# Mutations in a minibinder against a type I restriction modification specificity protein

The target was a type I restriction modification DNA specificity domain-containing protein from Actinomycetes.

Target sequence: MRTVGSIMELKRRSVRVEPDAVYREIGLRSFGRGVFHKPSVTGQSLGTKKIFAIEAGDLLFSSVFAWEGAVARAAEAEQGRVGSHRFMTYVLDDAVADADYLRFFFLSVSGLEVLRRCSPGGAGRNKTLGIKSFHAAQIPLPPLPEQQRIARMLLTAEQISQRFGSEYEQRAEACRVSLLNAAFTGKL

Starting binder sequence: KNKKEYKKIVKELSKMSSKEQLKFLEPFFAEIEEIFENGEEPSKELVEYFYDVTFVFLDKIKKE

Predicted starting complex, target first:
């Protein structure tokens, strides 16, 4: 067990908005569906909106939807794109933590429970992830080789689901839920 | 890969903990990973087998 704050660091890479420059924003879907790319916009169109740079390898949480699985990893396609103030971008210590292991953990039943406990709120869907409580939360962190072994298996299953999941819709969802449960309830 | 061998594997997996199940299936997942790394796609038969085998985790969740 390790605290979240000991494993990864919140990074905010502010970007100065230039009116004539073009910016490529991302969005983040709930339920583990990952990032999507928005149409390009000019700095003038952004106005006074605050944006932050995203780098490949970042672990991304939506500040208001993390509790329902708005968690993703930035890939090469996200390098140099920008996100709004609602994105929490984390840099991991690669010596102790695997980004895909953590992504899958936070999409599991156990990990979602952590996010939900750290996201107090009213009746609305927007439940802000409390930075202090999130960084103090303890999560399972096995040795790095074990994390990588688990992540590879889950990535393979995810790739099958991405390519064939529309054909196997109900079985793909059941498979995702059961594999995440098996990976994170087996007492690592 | 055939249905009789599948039933035998499912029976063995149902006796295991979740951690043991993952370790047992690791070579199978590695085989599929290699197919994707080679720029190929697994056969429809292999995909169906993948979903049949992973059904065992669903049954365990129901009991927990």
């Amino acid at each position: 067990m390790r605290t979240v704050g000991s494993i990864m660091e919140l990074k905010r890479r502010s970007v100065r908005v230039e009116p004539d420059a073009v910016y490529r924003e991302i969005g983040l879907r709930s339920f583990g569906r990952g990032v999507f790319h928005k149409p390009s916009v000019t700095g003038q169109s952004l106005g006074t909106k605050k944006i932050f740079a995203i780098e490949a390898g970042d672990l991304l949480f939506s500040s208001v939807f993390a509790w329902e699985g708005a968690v993703a990893r930035a890939a090469e396609a996200e390098q140099g794109r920008v996100g709004s103030h609602r994105f929490m971008t984390y840099v991991l210590d690669d010596a102790v933590a695997d980004a895909d292991y953590l992504r899958f953990f936070f999409l599991s039943v156990s990990g979602l429970e952590v996010l939900r406990r750290c996201s107090p709120g009213g009746a609305g869907r927007n439940k802000t992830l409390g930075i202090k409580s999130f960084h103090a939360a303890q999560i399972p962190l096995p040795p790095l080789p074990e994390q990588q072994r688990i992540a590879r298996m889950l990535l393979t299953a995810e790739q099958i689901s991405q390519r064939f999941g529309s054909e196997y819709e109900q079985r793909a969802e059941a498979c995702r839920v059961s594999l995440l449960n098996a990976a994170f309830t087996g007492k690592l | 890969k055939n249905k009789k061998e599948y039933k035998k594997i499912v029976k063995e997996l149902s006796k295991m903990s979740s951690k043991e199940q993952l370790k047992f299936l690791e070579p199978f997942f590695a085989e599929i990973e290699e197919i994707f790394e080679n720029g190929e796609e697994p056969s429809k038969e292999l995909v169906e087998y993948f979903y049949d085998v992973t059904f065992v985790f669903l049954d365990k969740i129901k009991k927990e």

All structures and binding effects described here were computed rather than measured.

## Tyr51 to Ser and Leu58 to Gln

Changing Tyr51 to Ser and Leu58 to Gln, both in the binder's third helix, lowered predicted affinity. Tyr51 had lain against the target's Ile160, Tyr168, Arg171, Ala172 and Cys175, and Leu58 against its Ala174 and Ser178. The mutant could not be placed reliably, perhaps because polar replacements covered this largely nonpolar surface poorly. The starting design remained the parent.

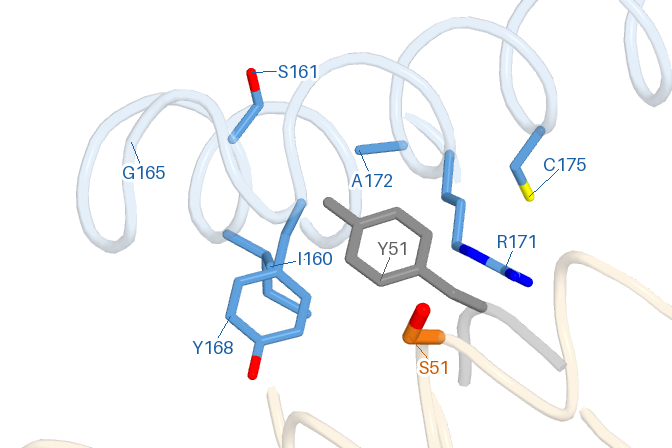
Tyr51 to Ser near target Ile160, Tyr168, Arg171 and Cys175, with the old side chain gray, the new one orange and target residues blue. Each close-up shows one of several predicted models, with close polar atoms joined by dashes; some don't hold up in repeat predictions, and the text doesn't count them.

## Pro42 to Gln and Lys44 to Tyr

Pro42 to Gln, in the loop before helix 3, and Lys44 to Tyr, early in that helix, gave a large predicted gain. Lys44 had formed a salt bridge with target Glu167, whereas the tyrosine hydrogen-bonded to and rested against both Glu167 and Tyr168. Gln42 only grazed target Phe164, which proline had covered. Elsewhere, binder Phe55 gained contact with target Arg171, and binder Leu22 shifted to target Leu188. The tyrosine's broader contact was a plausible cause, though it was not tested alone. This mutant became the parent.

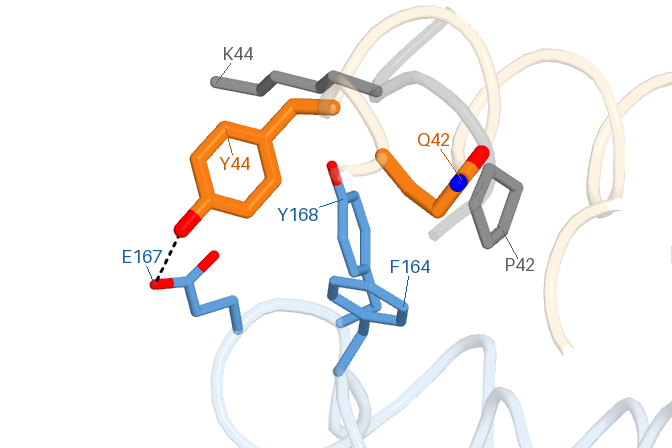
Pro42 to Gln and Lys44 to Tyr beside target Phe164, Glu167 and Tyr168.

## Phe55 to Gly and Phe57 to Tyr

With Phe55 to Gly and Phe57 to Tyr in helix 3, predicted affinity was much lower. Phe55 had covered target Arg171, Ala174 and Cys175, while Phe57 only brushed target Lys187 and Leu188. No dependable complex emerged. Glycine removes a side chain and loosens helices, which might have contributed. Neither mutation was kept.

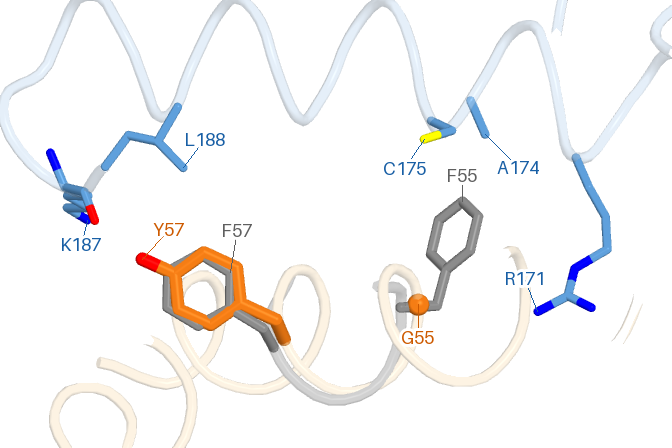
Phe55 to Gly and Phe57 to Tyr, overlaid on the parent's pose near target Arg171, Cys175 and Lys187.

## Glu26 to Arg and Glu34 to Lys

Glu26 to Arg and Glu34 to Lys, in helix 2, increased predicted affinity. Arg26 gave up a salt bridge with target Arg149 and brought a like charge near it, but lay against target Met153 and hydrogen-bonded to the backbone of target Leu188. Arginine's reach may have offset the repulsion. Position 34 made no lasting contact before or after, although its charge reversal could have mattered. Both mutations were carried forward.

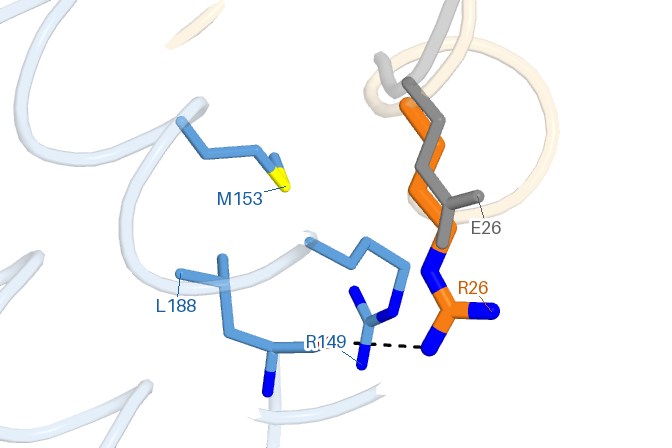
Glu26 to Arg among target Arg149, Met153 and Leu188.

## Tyr44 to His and Val47 to Leu

The mutant combining Tyr44 to His and Val47 to Leu in helix 3 was expected to be a weaker binder. Histidine hydrogen-bonded to target Tyr168 but lost the tyrosine's contacts with Glu167. Leu47 kept valine's contacts with target Phe164 and Tyr168 and also reached Ile160. The extra nonpolar contact was apparently insufficient, and the parent was retained.

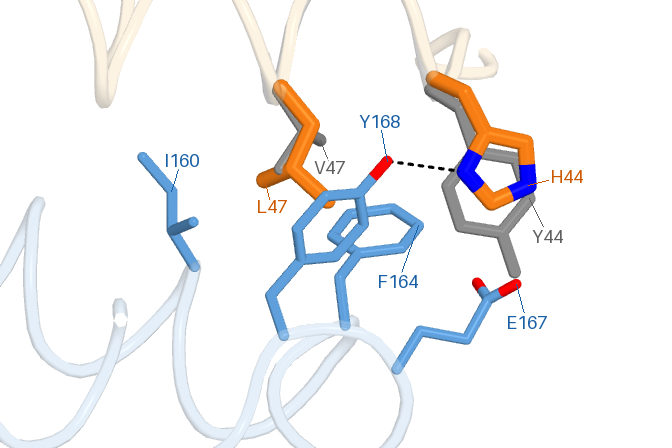
Tyr44 to His and Val47 to Leu near target Ile160, Phe164, Glu167 and Tyr168.

## Tyr49 to His and Phe55 to Ser

A large predicted loss followed Tyr49 to His and Phe55 to Ser in helix 3, and both were discarded. The mutant's position on the target was uncertain. Tyr49 had made no persistent target contact, so a small polar residue over target Arg171, Ala174 and Cys175 was the more obvious suspect, although an effect of His49 on the fold remained possible.

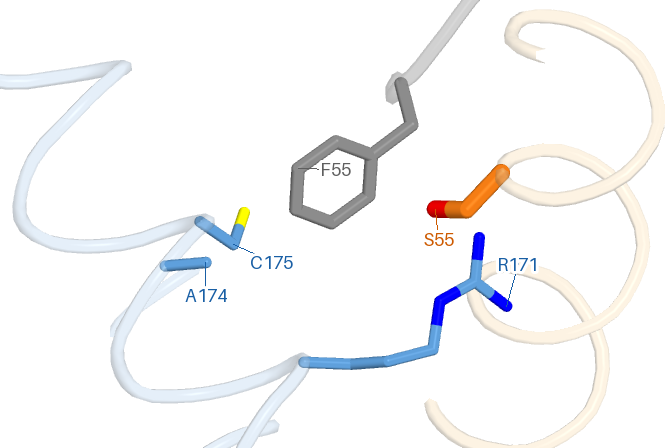
Phe55 to Ser, superimposed on the parent's pose beside target Arg171, Ala174 and Cys175.

## Leu25 to Met and Phe50 to Gly

Leu25 to Met in helix 2, with Phe50 to Gly in helix 3, sharply decreased predicted affinity. Leu25 had touched target Met153, and Phe50 target Ala157 and Ile160. No convincing binding mode remained. Removing the ring could have left a cavity and weakened the helix, but the methionine's share was unknown. The parent stood.

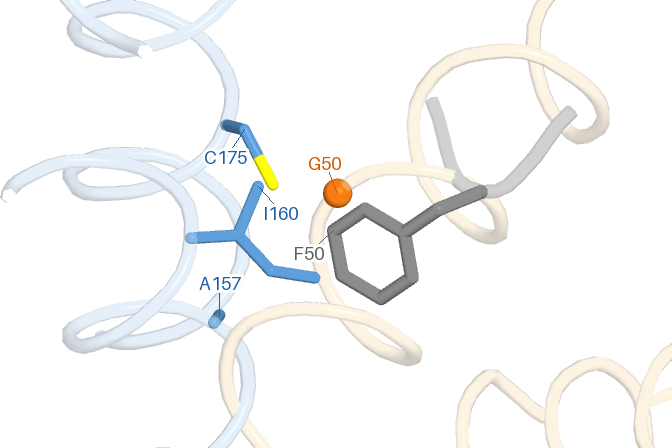
Phe50 to Gly, overlaid on the parent's pose near target Ala157, Ile160 and Cys175.

## Leu22 to Val and Phe57 to Ile

Predicted affinity was far lower with Leu22 to Val in helix 2 and Phe57 to Ile in helix 3, so neither was adopted. Leu22 had rested on target Leu188, close to the light contact made by Phe57. The mutant had no reliable placement. Both replacements are smaller and beta-branched, and may have fitted the helices and this target loop poorly.

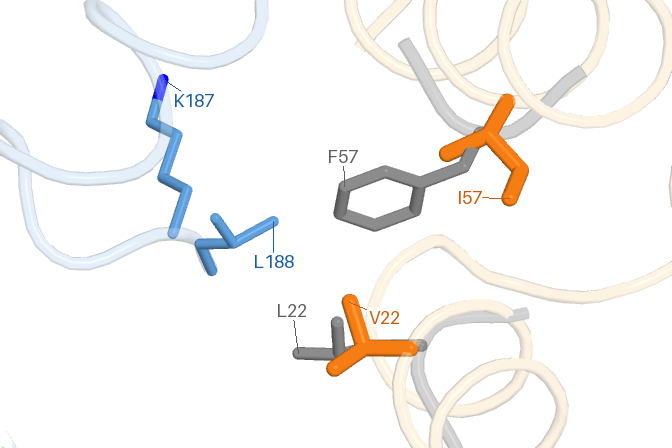
Leu22 to Val and Phe57 to Ile, superimposed on the parent's pose by target Lys187 and Leu188.

## Leu22 to Met and Leu25 to Arg

Leu22 to Met and Leu25 to Arg, both in helix 2, produced a large predicted loss and were dropped. The leucines had met target Leu188 and Met153, respectively, and the mutant's pose was uncertain. Flexible replacements, one of them charged, may have suited these nonpolar partners less well.

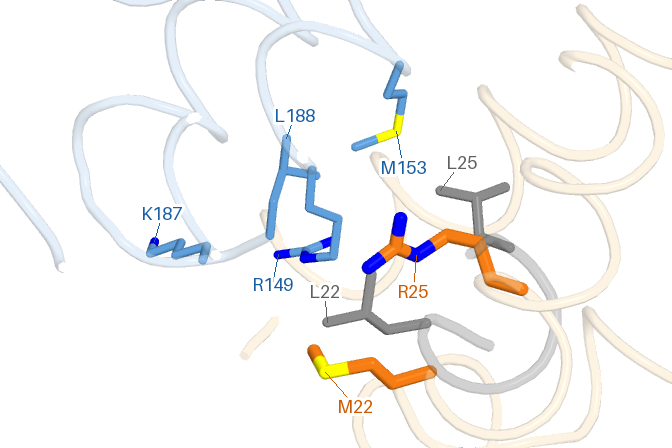
Leu22 to Met and Leu25 to Arg near target Arg149, Met153 and Leu188.

## Leu25 to Ile and Phe57 to His

Combining Leu25 to Ile in helix 2 with Phe57 to His in helix 3 gave what was expected to be a much weaker binder. No trustworthy complex was obtained. The parent's modest contacts here, with target Met153, Lys187 and Leu188, did not explain so large an effect. The parent was unchanged.

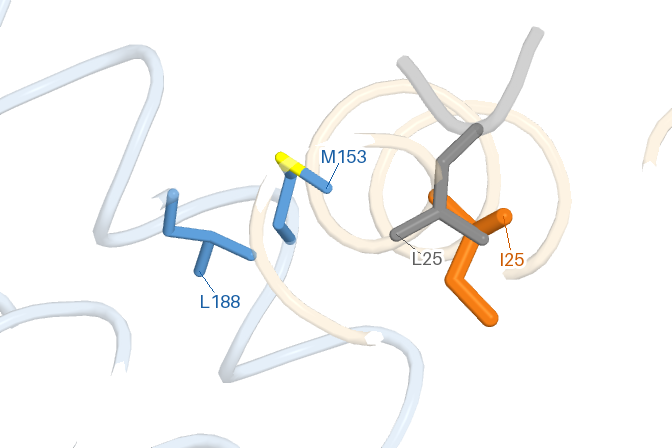
Leu25 to Ile, overlaid on the parent's pose beside target Met153 and Leu188.

## Glu48 to Tyr and Tyr51 to Ile

Under Glu48 to Tyr and Tyr51 to Ile in helix 3, predicted affinity decreased steeply. Glu48 had lain against target Tyr168, and the mutant could not be positioned with confidence. Isoleucine is nonpolar but probably could not span the surface from target Ile160 to Cys175 as Tyr51 had. Both mutations were set aside.

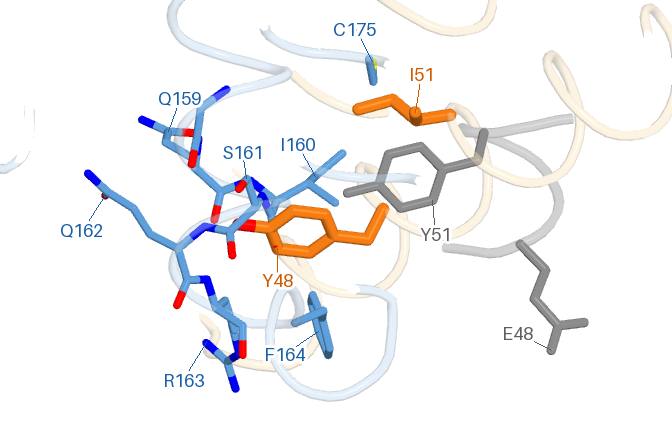
Glu48 to Tyr and Tyr51 to Ile, superimposed on the parent's pose near target Ile160, Phe164 and Cys175.

## Gln42 to Pro and Phe57 to Tyr

Gln42 to Pro in the loop and Phe57 to Tyr in helix 3 raised predicted affinity. The restored proline sat against target Phe164, which glutamine had only skimmed, and Tyr57 added a hydrogen bond to the backbone of target Lys187. Binder Glu41 also gained a salt bridge with target Arg163, while binder Leu25 left target Met153. Either mutation could have been responsible, but Tyr57 was evidently tolerable, pointing to Gly55 in the earlier predicted loss. This mutant became the parent.

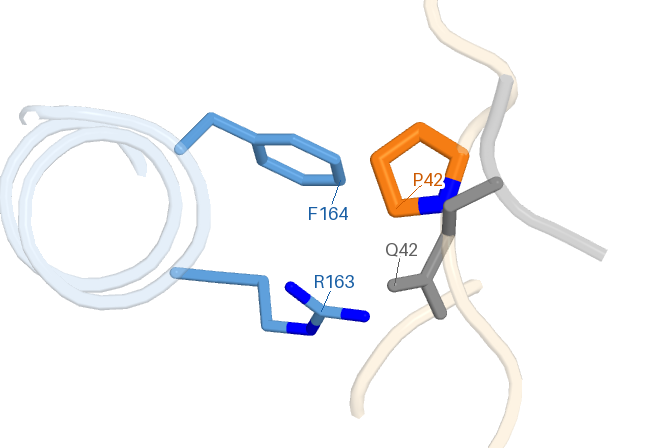
Gln42 to Pro beside target Arg163 and Phe164.

## Glu48 to Phe and Phe55 to Leu

Glu48 to Phe and Phe55 to Leu, in helix 3, led to a predicted loss. Phe48 made fuller contact with target Tyr168 than glutamate had, while Leu55 kept target Arg171 and Cys175 but no longer reached Ala174. Reduced coverage there, or removal of a negative charge near Arg171, might have been the cause. Neither mutation was retained.

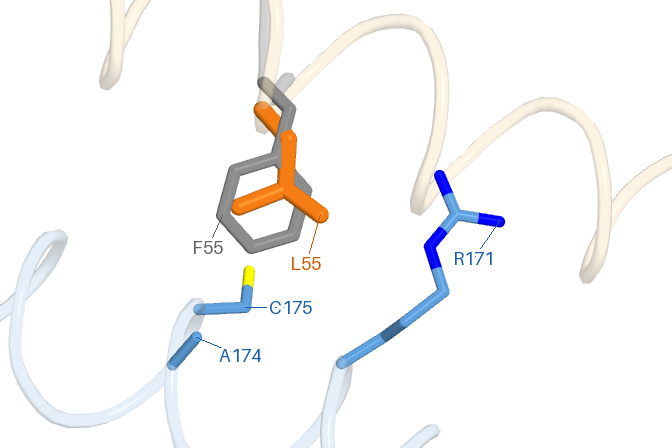
Phe55 to Leu against target Arg171, Ala174 and Cys175.

## Tyr44 to Lys and Phe55 to Pro

Predicted affinity was about the same after Tyr44 to Lys and Phe55 to Pro in helix 3. Lys44 made only glancing contact with target Glu167 and Tyr168, and Pro55 no stable contact. In possible compensation, binder Phe50 and Thr54 gained contact with target Cys175, and binder Tyr51 a backbone hydrogen bond with target Arg171. The result was surprising, since proline usually disrupts helices, and suggested that neither replaced ring was indispensable. The parent was kept.

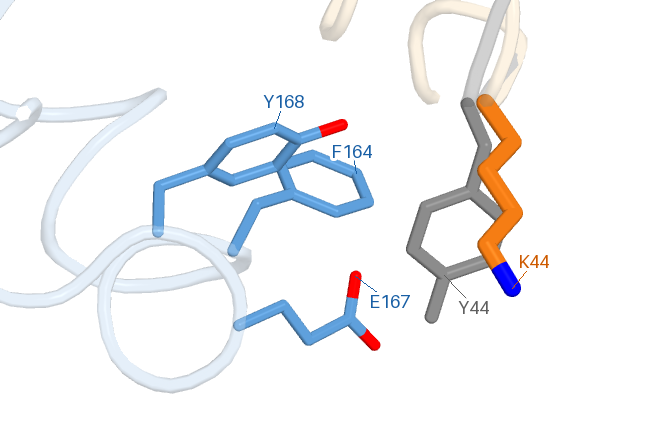
Tyr44 to Lys near target Phe164, Glu167 and Tyr168.

## Tyr51 to Asp and Leu58 to Val

The helix 3 mutations Tyr51 to Asp and Leu58 to Val greatly lowered predicted affinity and were not kept. No reliable pose was found. Aspartate put a short, charged group where the ring had met target Ile160 and Tyr168, and valine shortened a side chain lying on target Ser178 and Leu179. Lost nonpolar coverage was again a likely explanation.

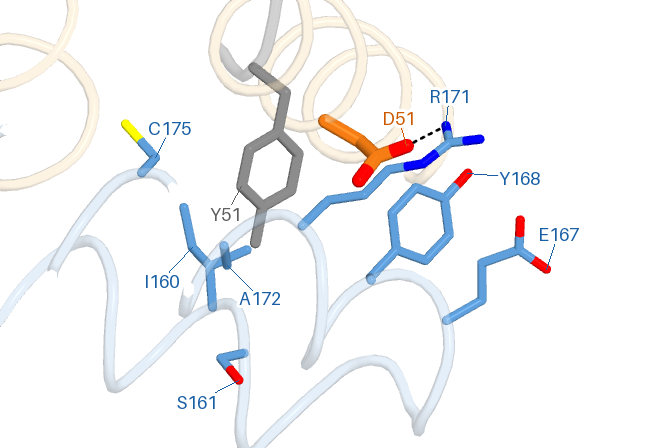
Tyr51 to Asp near target Ile160, Tyr168, Arg171 and Cys175.

## Arg26 to Glu and Glu41 to Asp

Arg26 to Glu in helix 2 and Glu41 to Asp in the loop left predicted affinity essentially unchanged, and the parent stayed. Glu26 regained the salt bridge with target Arg149 and still touched Met153, but lost the hydrogen bond to Leu188. Asp41 preserved the salt bridge with target Arg163 and touched Phe164. These exchanges may have balanced, which cautioned against crediting Arg26 alone for the earlier predicted gain.

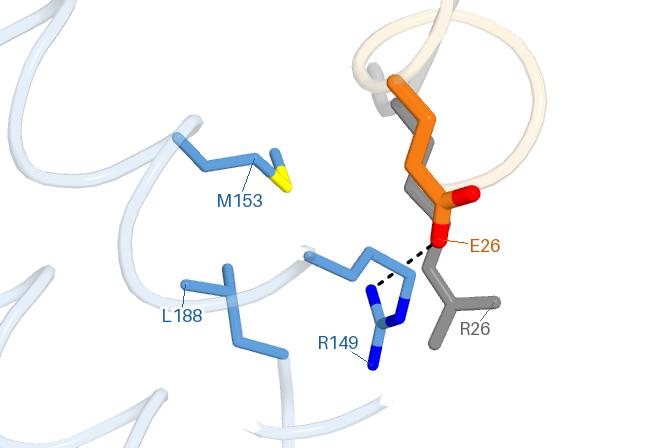
Arg26 to Glu among target Arg149, Met153 and Leu188.

## Glu41 to Asp and Tyr44 to Phe

Glu41 to Asp in the loop and Tyr44 to Phe in helix 3 brought no appreciable change in predicted affinity. Asp41 again paired with target Arg163, and Phe44 stayed against target Phe164 and Glu167 while losing Tyr168. The tyrosine hydroxyl therefore appeared dispensable. Neither mutation was adopted.

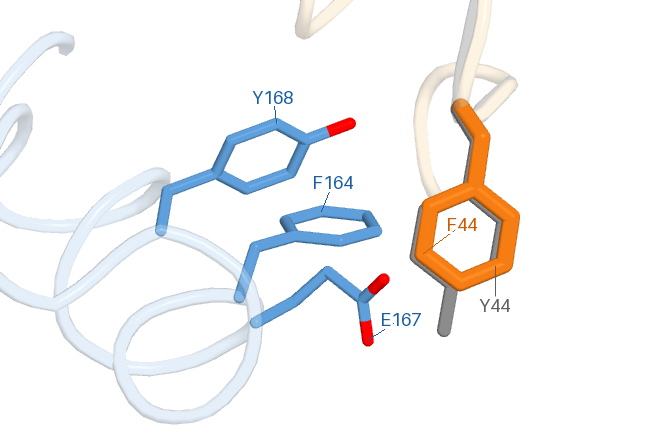
Tyr44 to Phe beside target Phe164, Glu167 and Tyr168.

## The resulting design and the target's preferences

The best design carried Glu26 to Arg, Glu34 to Lys, Lys44 to Tyr and Phe57 to Tyr. Its interface was modelled with confidence, and its predicted affinity was much higher than that of the starting design.

Final binder sequence: KNKKEYKKIVKELSKMSSKEQLKFLRPFFAEIEKIFENGEEPSYELVEYFYDVTFVYLDKIKKE

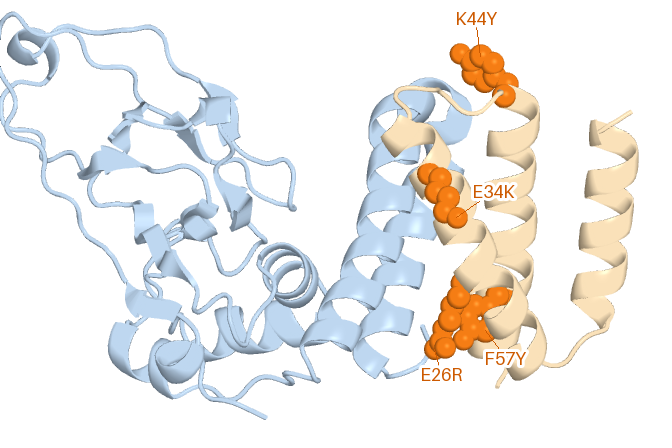
The final complex, with the target pale blue, the binder pale orange and side chains that differ from the start as orange spheres.

Mutations were always paired, so preferences at single positions remained inferences. The predictions favored broad nonpolar coverage of the target's helical surface, with binder Tyr51 spanning target Ile160 to Cys175, binder Phe50 on target Ala157 and Ile160, and binder Leu58 on target Leu179. Binder Phe29, never varied, covered target Met153 and Leu179. Around this core they favored leucines at binder positions 22 and 25, Pro42 against target Phe164, tyrosine or phenylalanine at 44, and Tyr57 reaching the backbone of target Lys187. Either acid at binder position 41 paired with target Arg163, and position 26 accepted either charge.

The predictions argued against smaller or more polar residues at binder positions 50, 51 and 58, and against isoleucine or histidine at 57. Phenylalanine was the safest choice at 55, where mutants with glycine, serine or leucine all showed predicted losses and only the one with proline held level.